# Designing a minibinder against a Bacteroides glycosyltransferase

The target is a glycosyltransferase family 2 protein from Bacteroides graminisolvens, possibly a single domain of it.

Target sequence: MTKWYTKYLEVFEKPIDSVPEQTVNEVRKKLMALQSKEPVVSVVLIAHNEETHLLACLWSLCDNTCPVPMEILTVNNNSTDKTTEVLDRLGATWFDEKLKGPGHARQCGLNHAKGKYHICIDADTMYPPHYIETHLKE

The site is mostly loops, with some helix, and presents aromatic, aliphatic and acidic side chains. The binder has 71 residues.

Starting binder: MKKRRIKVRREYDEDTGKYYLNVIIIEGDDIKRFRKELKSEPQPNAIRPVRVGDYLVLYYVDENNNAVVVD

Computed backbone of the complex, before any changes:
């Protein structure tokens, strides 16, 4: 049985420049197509020095099967690596929060969220296809 | 032998106010112990890869908040 996370794991902890350009462009296309102008759910992702983790995370979110309109927002929180370059390469919607700490970053994301429902997630984690839908039912 | 057993346990440290993942890797008679600070608690059913030494350990958190090794 092929595990749902196998393809994301193959890019986990890899510099984005070492990932095939076709793969990066496909994720960019999927991520941008996922963003709704009128989202029901806002998925807020906090990133601090996640340059080698963001691709796997965001890719797994792009493959989610939740049927409602959504947006995925990323908050960059005091990164000193190539985190923002990766976000730009992937066409992510992101905001900068200079106040250090996950609480400030979460608040920044919630201040920009347009969705009725909010889900906060981590940039170093891979999410299964039904994750968002299951979380909304709570 | 290359047979590897991995055990993980989540820990809250009251002195630091932080969460850690305790990782034990057993390869025959060789036992290596790691303690890694967690940036946050993963949500149930999500897979977090964690680098400890030369190992990449996959874990998730079950419904009782216990860390469980994947493979």
């Amino acid at each position: 049985m092929t595990k749902w996370y196998t393809k994301y794991l193959e890019v986990f902890e890899k510099p984005i420049d070492s990932v095939p350009e076709q793969t990066v462009n496909e994720v960019r296309k999927k991520l941008m197509a996922l963003q709704s102008k009128e989202p029901v759910v806002s998925v807020v992702l906090i990133a601090h020095n996640e340059e080698t983790h963001l691709l796997a995370c965001l890719w797994s979110l792009c493959d989610n099967t939740c049927p409602v309109p959504m947006e995925i927002l990323t908050v960059n929180n005091n990164s000193t690596d190539k985190t923002t370059e990766v976000l730009d390469r992937l066409g992510a919607t992101w905001f900068d929060e200079k106040l250090k700490g996950p609480g400030h970053a979460r608040q920044c994301g919630l201040n920009h969220a347009k969705g009725k429902y909010h889900i906060c997630i981590d940039a170093d984690t891979m999410y299964p296809p039904h994750y968002i839908e299951t979380h909304l039912k709570e | 032998m290359k047979k590897r057993r991995i055990k993980v346990r989540r820990e809250y440290d009251e002195d630091t106010g932080k969460y850690y993942l305790n990782v034990i890797i057993i390869e025959g008679d060789d036992i290596k112990r790691f303690r890694k600070e967690l940036k946050s608690e993963p949500q149930p059913n999500a897979i977090r890869p964690v680098r400890v030494g030369d190992y990449l350990v996959l874990y998730y958190v079950d419904e009782n908040n216990n860390a469980v090794v994947v493979d």

All structures and binding outcomes here come from computation, not measurement. Each trial edits the baseline, the best binder so far.

## Trial 1

Problem: How does the starting binder fare with p.Asn45Ser and p.Ala46Val?

Solution: It ranks far lower. In the baseline, loop residue Ala46 rests against the target's Tyr127, while Asn45 only grazes target Pro128. The variant has no reliable pose. Branched valine may crowd the loop, but either edit could be responsible.

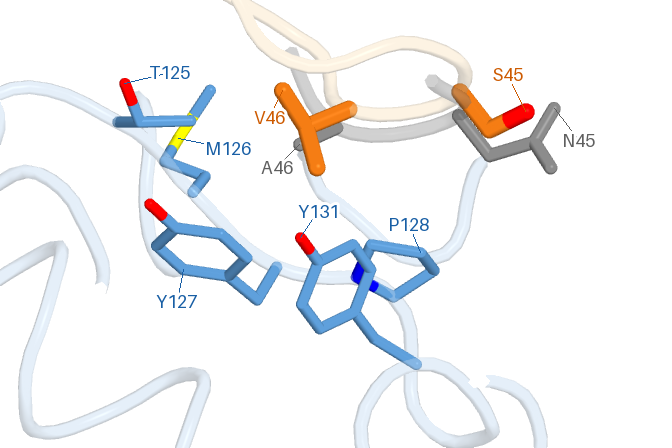
The p.Asn45Ser and p.Ala46Val edits near target Tyr127 and Pro128, with old side chains gray, new ones orange and target residues blue. The close-ups each come from a single predicted structure, whose polar contacts are dashed; the discussion ignores those that don't recur across predictions.

## Trial 2

Problem: What comes of p.Gln43His with p.Asp71Asn?

Solution: The rank is about the same, so the baseline stays. Loop residue Gln43 lies against the target's Tyr131. Histidine packs against target Ile121, Tyr127 and Tyr131 and hydrogen-bonds to Asp122 and Tyr131. Meanwhile, the binder's tail releases target Tyr5, losing Asp71's hydrogen bond and Val70's packing. Gains and losses may cancel.

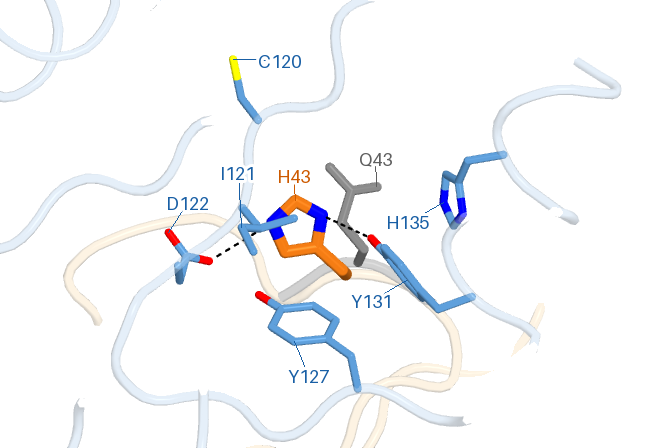
The p.Gln43His edit beside target Ile121, Asp122, Tyr127 and Tyr131.

## Trial 3

Problem: What happens with p.Gln43Ser and p.Arg48Tyr?

Solution: The pair is predicted to impair binding. Arg48, on the binder's fourth strand, forms salt bridges with the target's Asp122 and Asp124 and a hydrogen bond to its Thr125. Neutral tyrosine cannot form salt bridges, a plausible reason why no dependable pose emerges, though the shorter side chain at 43 may also contribute.

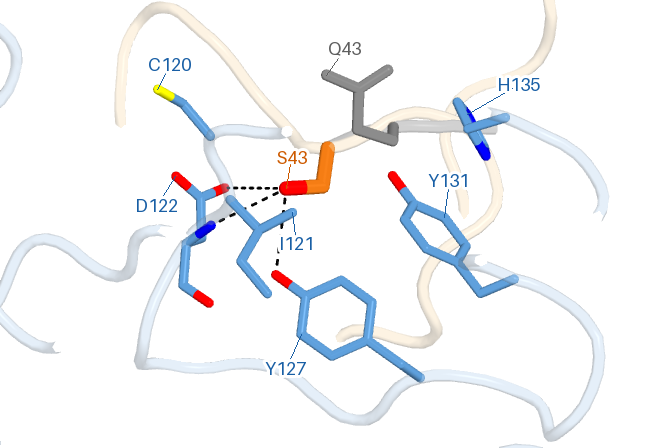
The p.Gln43Ser edit near target Tyr127 and Tyr131.

## Trial 4

Problem: How do p.Ile47Leu and p.Arg48Trp affect the design?

Solution: It ranks lower, and its placement becomes uncertain. The baseline's loop residue Ile47 nestles against the target's Trp4, Tyr5 and Met126, sharing a backbone hydrogen bond with Met126. Leucine stays hydrophobic but branches differently, while tryptophan removes the positive charge facing the target's aspartates. Both changes could matter.

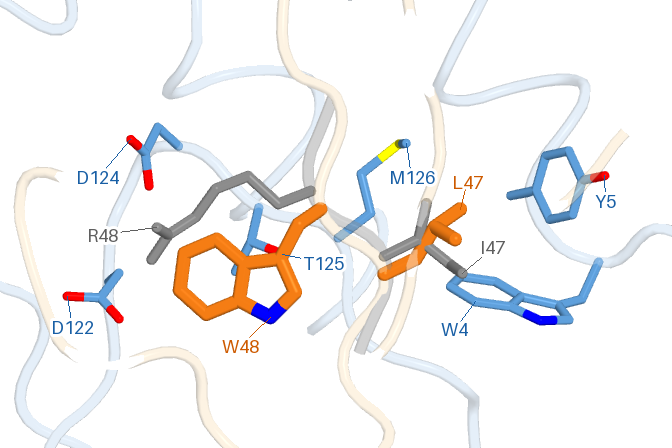
The p.Ile47Leu and p.Arg48Trp edits with target Trp4, Tyr5, Asp122, Asp124 and Met126.

## Trial 5

Problem: What is the effect of p.Ser40Gln with p.Glu41Lys?

Solution: These loop edits are predicted to impair binding. Ser40 hydrogen-bonds to the target's Asp122, whereas the longer glutamine merely leans on it. Binder Arg48 also loses its packing against target Asp124. Lys41, like the glutamate before it, hardly reaches Asp122, so the lost hydrogen bond is a likelier cause than the charge reversal.

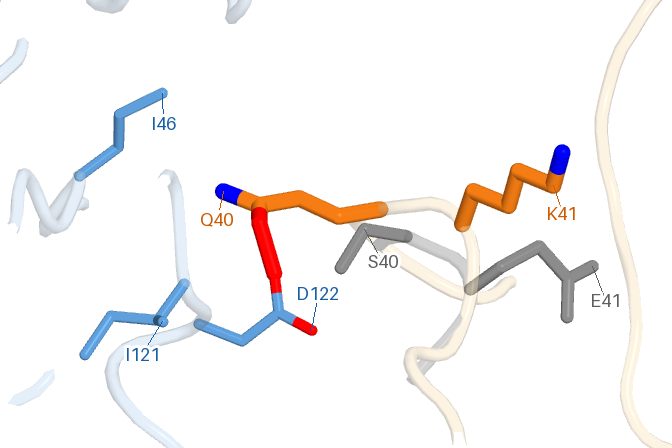
The p.Ser40Gln and p.Glu41Lys edits near target Asp122.

## Trial 6

Problem: Where does p.Gln43Arg with p.Arg48Tyr rank?

Solution: It ranks lower, without a trustworthy pose. An arginine replacing the glutamine by target Tyr131 apparently cannot make up for the one removed from target Asp122 and Asp124. Charge probably needs the right placement, although neither edit is tested alone.

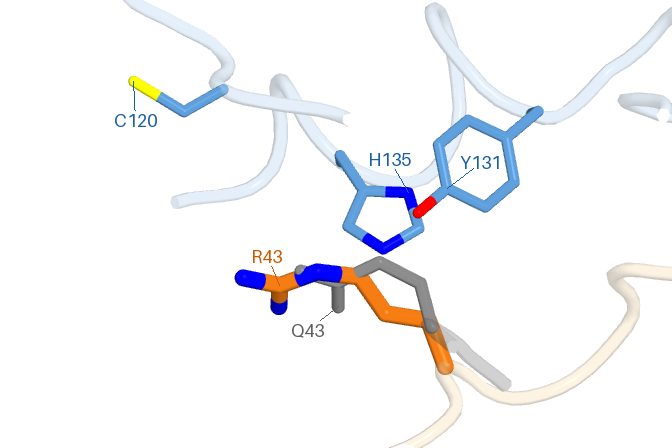
The p.Gln43Arg edit near target Cys120, Tyr131 and His135.

## Trial 7

Problem: What does p.Pro49Met do by itself?

Solution: It is predicted to impair binding. Pro49, on the fourth strand, fits against the target's Leu9, Phe12 and Met126. Methionine is also hydrophobic, yet the variant cannot be placed reliably. This patch may need proline's compact ring or its restraint on the backbone.

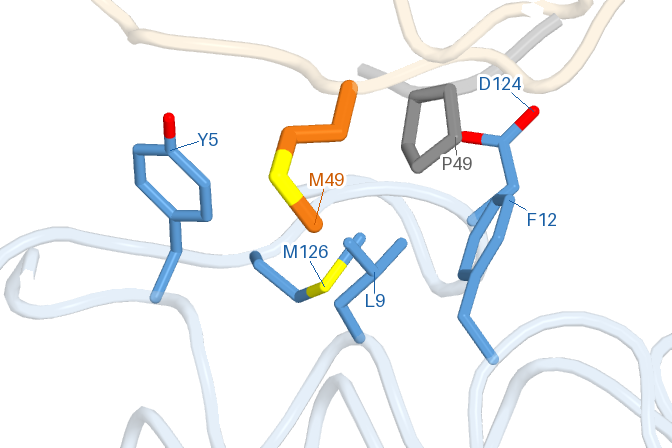
The p.Pro49Met edit facing target Leu9, Phe12 and Met126.

## Trial 8

Problem: What follows from p.Gln43Arg and p.Ala46Lys?

Solution: The design ranks far lower, with no convincing pose. Two long, positive side chains replace neutral residues that lay against the target's Tyr131 and Tyr127. They may be hard to accommodate there, but their effects cannot be separated.

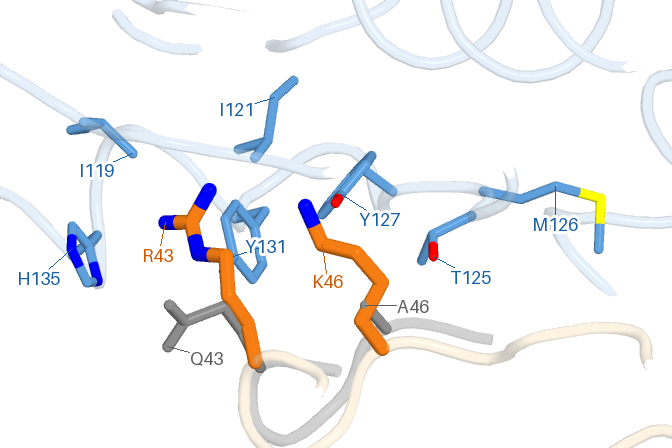
The p.Gln43Arg and p.Ala46Lys variant laid onto the earlier design's pose, near target Tyr127 and Tyr131.

## Trial 9

Problem: How does the binder respond to p.Glu41Trp and p.Leu56Phe?

Solution: The edits are predicted to impair binding severely. Leu56, on the fifth strand, sits against the target's Phe12, and Glu41 just brushes target Asp122. The variant's pose is unresolved, so crowding by either new aromatic ring is only a possibility.

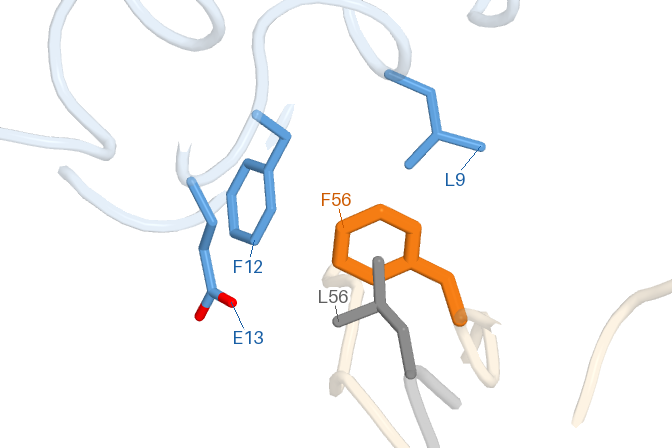
The p.Leu56Phe edit beside target Leu9, Phe12 and Glu13.

## Trial 10

Problem: What results from p.Ala46Leu with p.Ile47Leu?

Solution: The variant ranks lower. Leu46 extends alanine's contact with target Tyr127 to Thr125 and Tyr131. Leu47 keeps target Trp4 and Tyr5 but loses both the packing and the backbone pairing with Met126, hydrogen-bonding to Thr125 instead. Binder Ser40 also switches from target Asp122 to Asp124. The loop seems to shift, and new hydrogen bonds from binder Gln43 and Arg51 do not compensate.

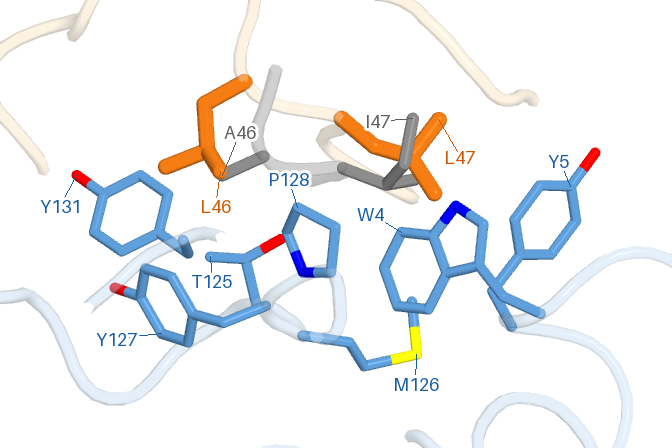
The p.Ala46Leu and p.Ile47Leu edits against target Trp4, Tyr5, Thr125, Met126 and Tyr127.

## Trial 11

Problem: How does p.Pro44Glu combine with p.Pro49Met?

Solution: The combination ranks far lower and yields no reliable pose. The ring that meets target Leu9, Phe12 and Met126 is gone again. Pro44 scarcely contacts target Tyr131, but the drop exceeds that of p.Pro49Met alone, so an added negative charge near this acidic site may carry its own cost.

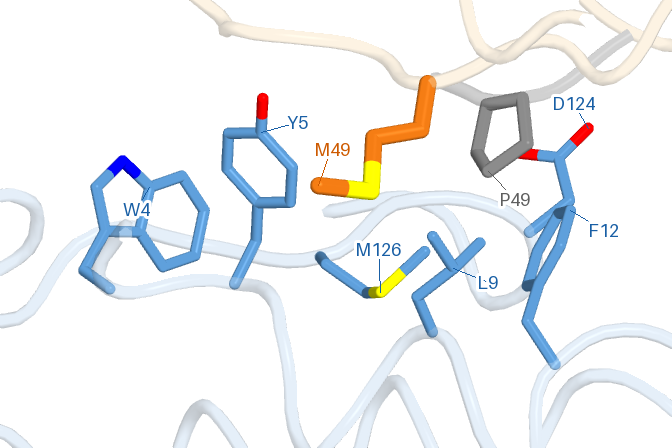
The p.Pro49Met edit with target Tyr5, Leu9, Phe12 and Met126.

## Trial 12

Problem: What about p.Pro49Leu alone?

Solution: Leucine is predicted to impair binding, and its pose is uncertain. Like methionine, it offers hydrophobic bulk without proline's ring. Together, these results suggest that shape or backbone geometry matters against the target's Leu9, Phe12 and Met126.

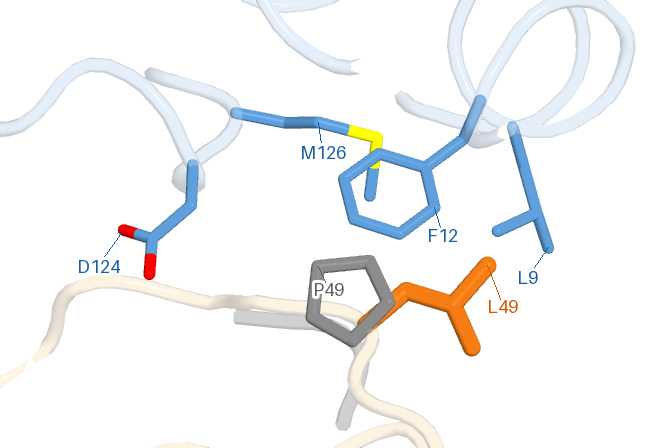
The p.Pro49Leu variant laid onto the earlier design's pose, near target Leu9, Phe12 and Met126.

## Trial 13

Problem: What is the outcome of p.Pro44Lys with p.Val69Ala?

Solution: The design ranks higher and becomes the baseline. Lys44 skims target Tyr131 as proline did, and position 69, on the sixth strand, has no stable target contact before or after. Binder Gln43 moves from target Tyr131 to Ile121 and Tyr127, and binder Val70 leaves target Tyr5. Positive charge may suit the acidic site, but the contacts single out neither edit.

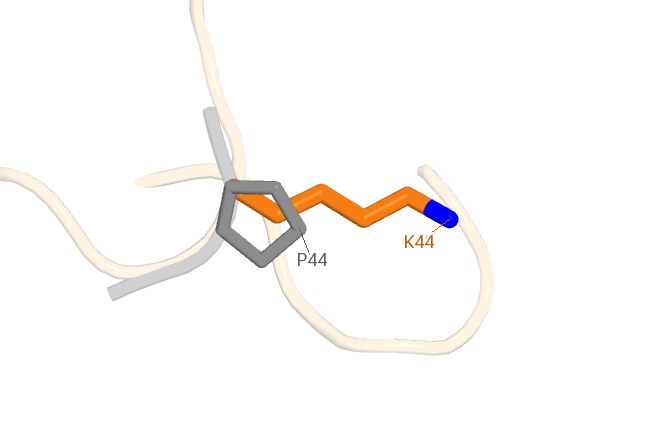
The p.Pro44Lys edit, with no target residue close enough to draw.

## Trial 14

Problem: What does p.Asp15Lys do to the new baseline?

Solution: The rank is essentially unchanged, and the edit is set aside. Neither side chain at this loop position holds a contact with the target. Binder Lys39 loses a hydrogen bond to the backbone of target Asn49, at no evident cost.

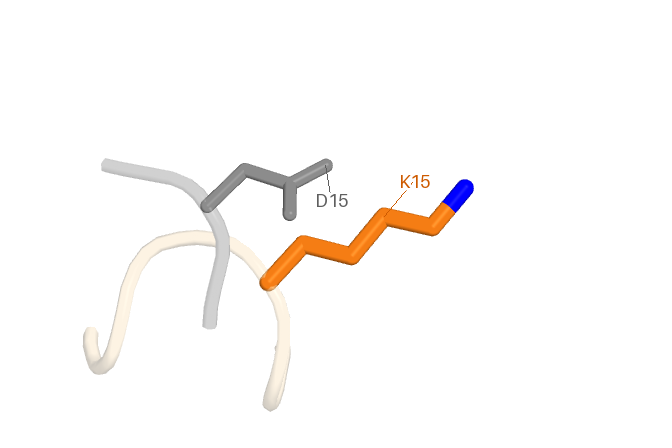
The p.Asp15Lys edit, with no target residue near enough to show.

## Trial 15

Problem: And if p.Asp15Lys is paired with p.Tyr59Phe?

Solution: The pair is predicted to improve binding greatly, and both edits enter the baseline. Neither position steadily contacts the target, and binder Gln43 loses its packing against target Ile121, so contacts do not explain the gain. Since p.Asp15Lys alone changes little, p.Tyr59Phe seems important, by itself or with the lysine. Removing a hydroxyl from the fifth strand might help the binder's own packing.

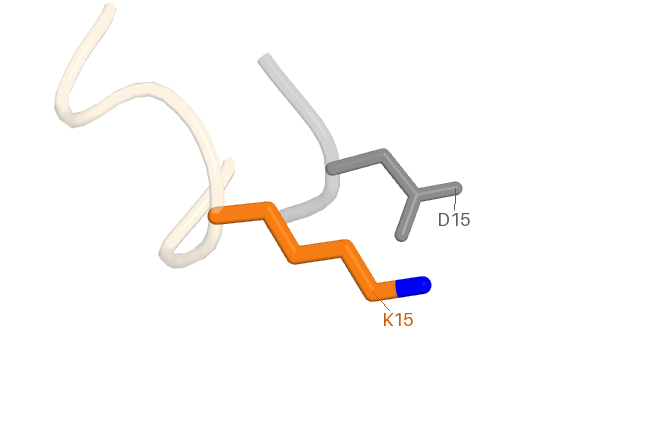
The p.Asp15Lys edit, with no target residue within drawing range.

## Trial 16

Problem: How does the baseline fare with p.Gln43Pro?

Solution: Proline ranks higher and is carried forward. By now, Gln43 packs against the target's Tyr127 and hydrogen-bonds to it and to the backbone of target Cys120. Proline trades all this for packing against target Thr125. Its ring may hold the loop in a suitable shape, outweighing the lost bonds.

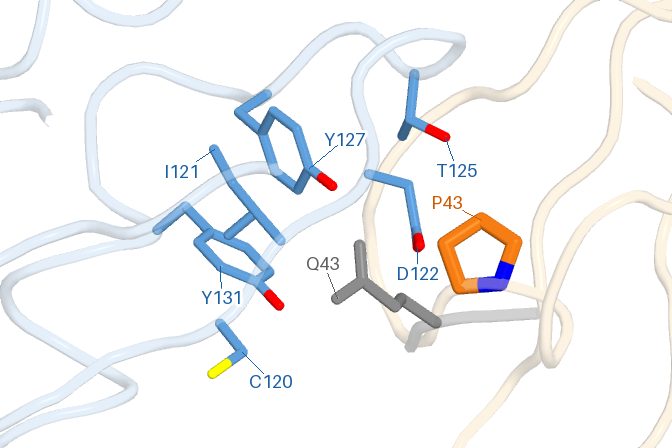
The p.Gln43Pro edit near target Cys120, Thr125 and Tyr127.

## Trial 17

Problem: What happens with p.Arg51Tyr and p.Leu56Trp?

Solution: The variant ranks far lower. Arg51, on the fourth strand, forms a salt bridge with the target's Glu13, while tyrosine finds no lasting partner. Trp56 keeps leucine's contact with target Phe12 and reaches Glu13, but binder Pro49 loses target Leu9. Lost charge pairing and added bulk may both contribute.

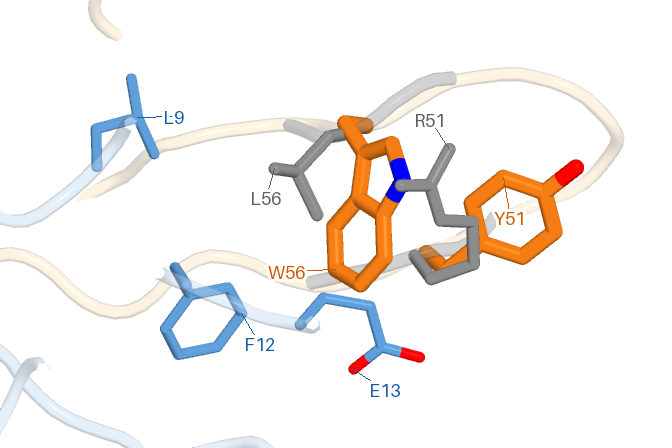
The p.Arg51Tyr and p.Leu56Trp edits beside target Leu9, Phe12 and Glu13.

## What this target wants from a binder

The best design, from trial 16, carries p.Asp15Lys, p.Gln43Pro, p.Pro44Lys, p.Tyr59Phe and p.Val69Ala. It ranks far higher than the start, with a confidently predicted interface.

Final binder: MKKRRIKVRREYDEKTGKYYLNVIIIEGDDIKRFRKELKSEPPKNAIRPVRVGDYLVLFYVDENNNAVAVD

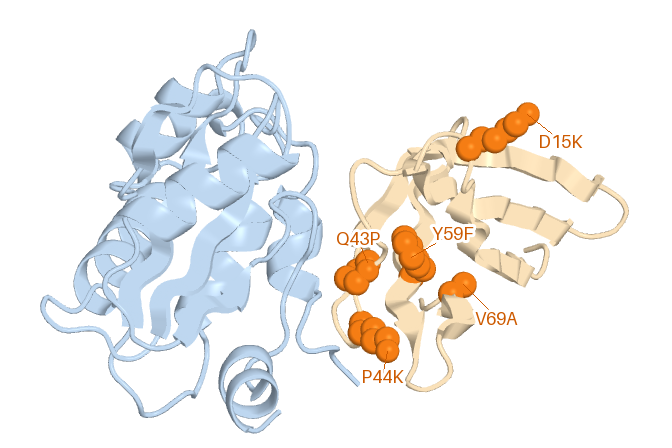
The final complex, with the target pale blue, the binder pale orange and side chains that differ from the start as orange spheres.

The predictions favor a closely fitted hydrophobic center. Binder Ile47 meets target Trp4, Tyr5 and Met126, pairing backbones with Met126, and binder Pro49 meets target Leu9, Phe12 and Met126. Binder Leu56 and Leu58, which is never varied, extend this patch.

Around it, they favor positive side chains facing the target's acids: Arg48 for Asp122 and Asp124, Arg51 for Glu13, and the unvaried Lys39 for Glu50. The binder's short, polar Ser40 bonds to target Asp122, while its compact Pro43 and Ala46 suit target Thr125 and Tyr127, respectively. Changes with little or no target contact also count, with Lys44 plus Ala69 and Lys15 plus Phe59 favored as pairs.

The predictions argue most directly against methionine or leucine at binder position 49. On the evidence of paired edits, they also disfavor aromatics at 48, 51 or 56, larger residues at 40 or 46, glutamate at 44 and leucine at 47.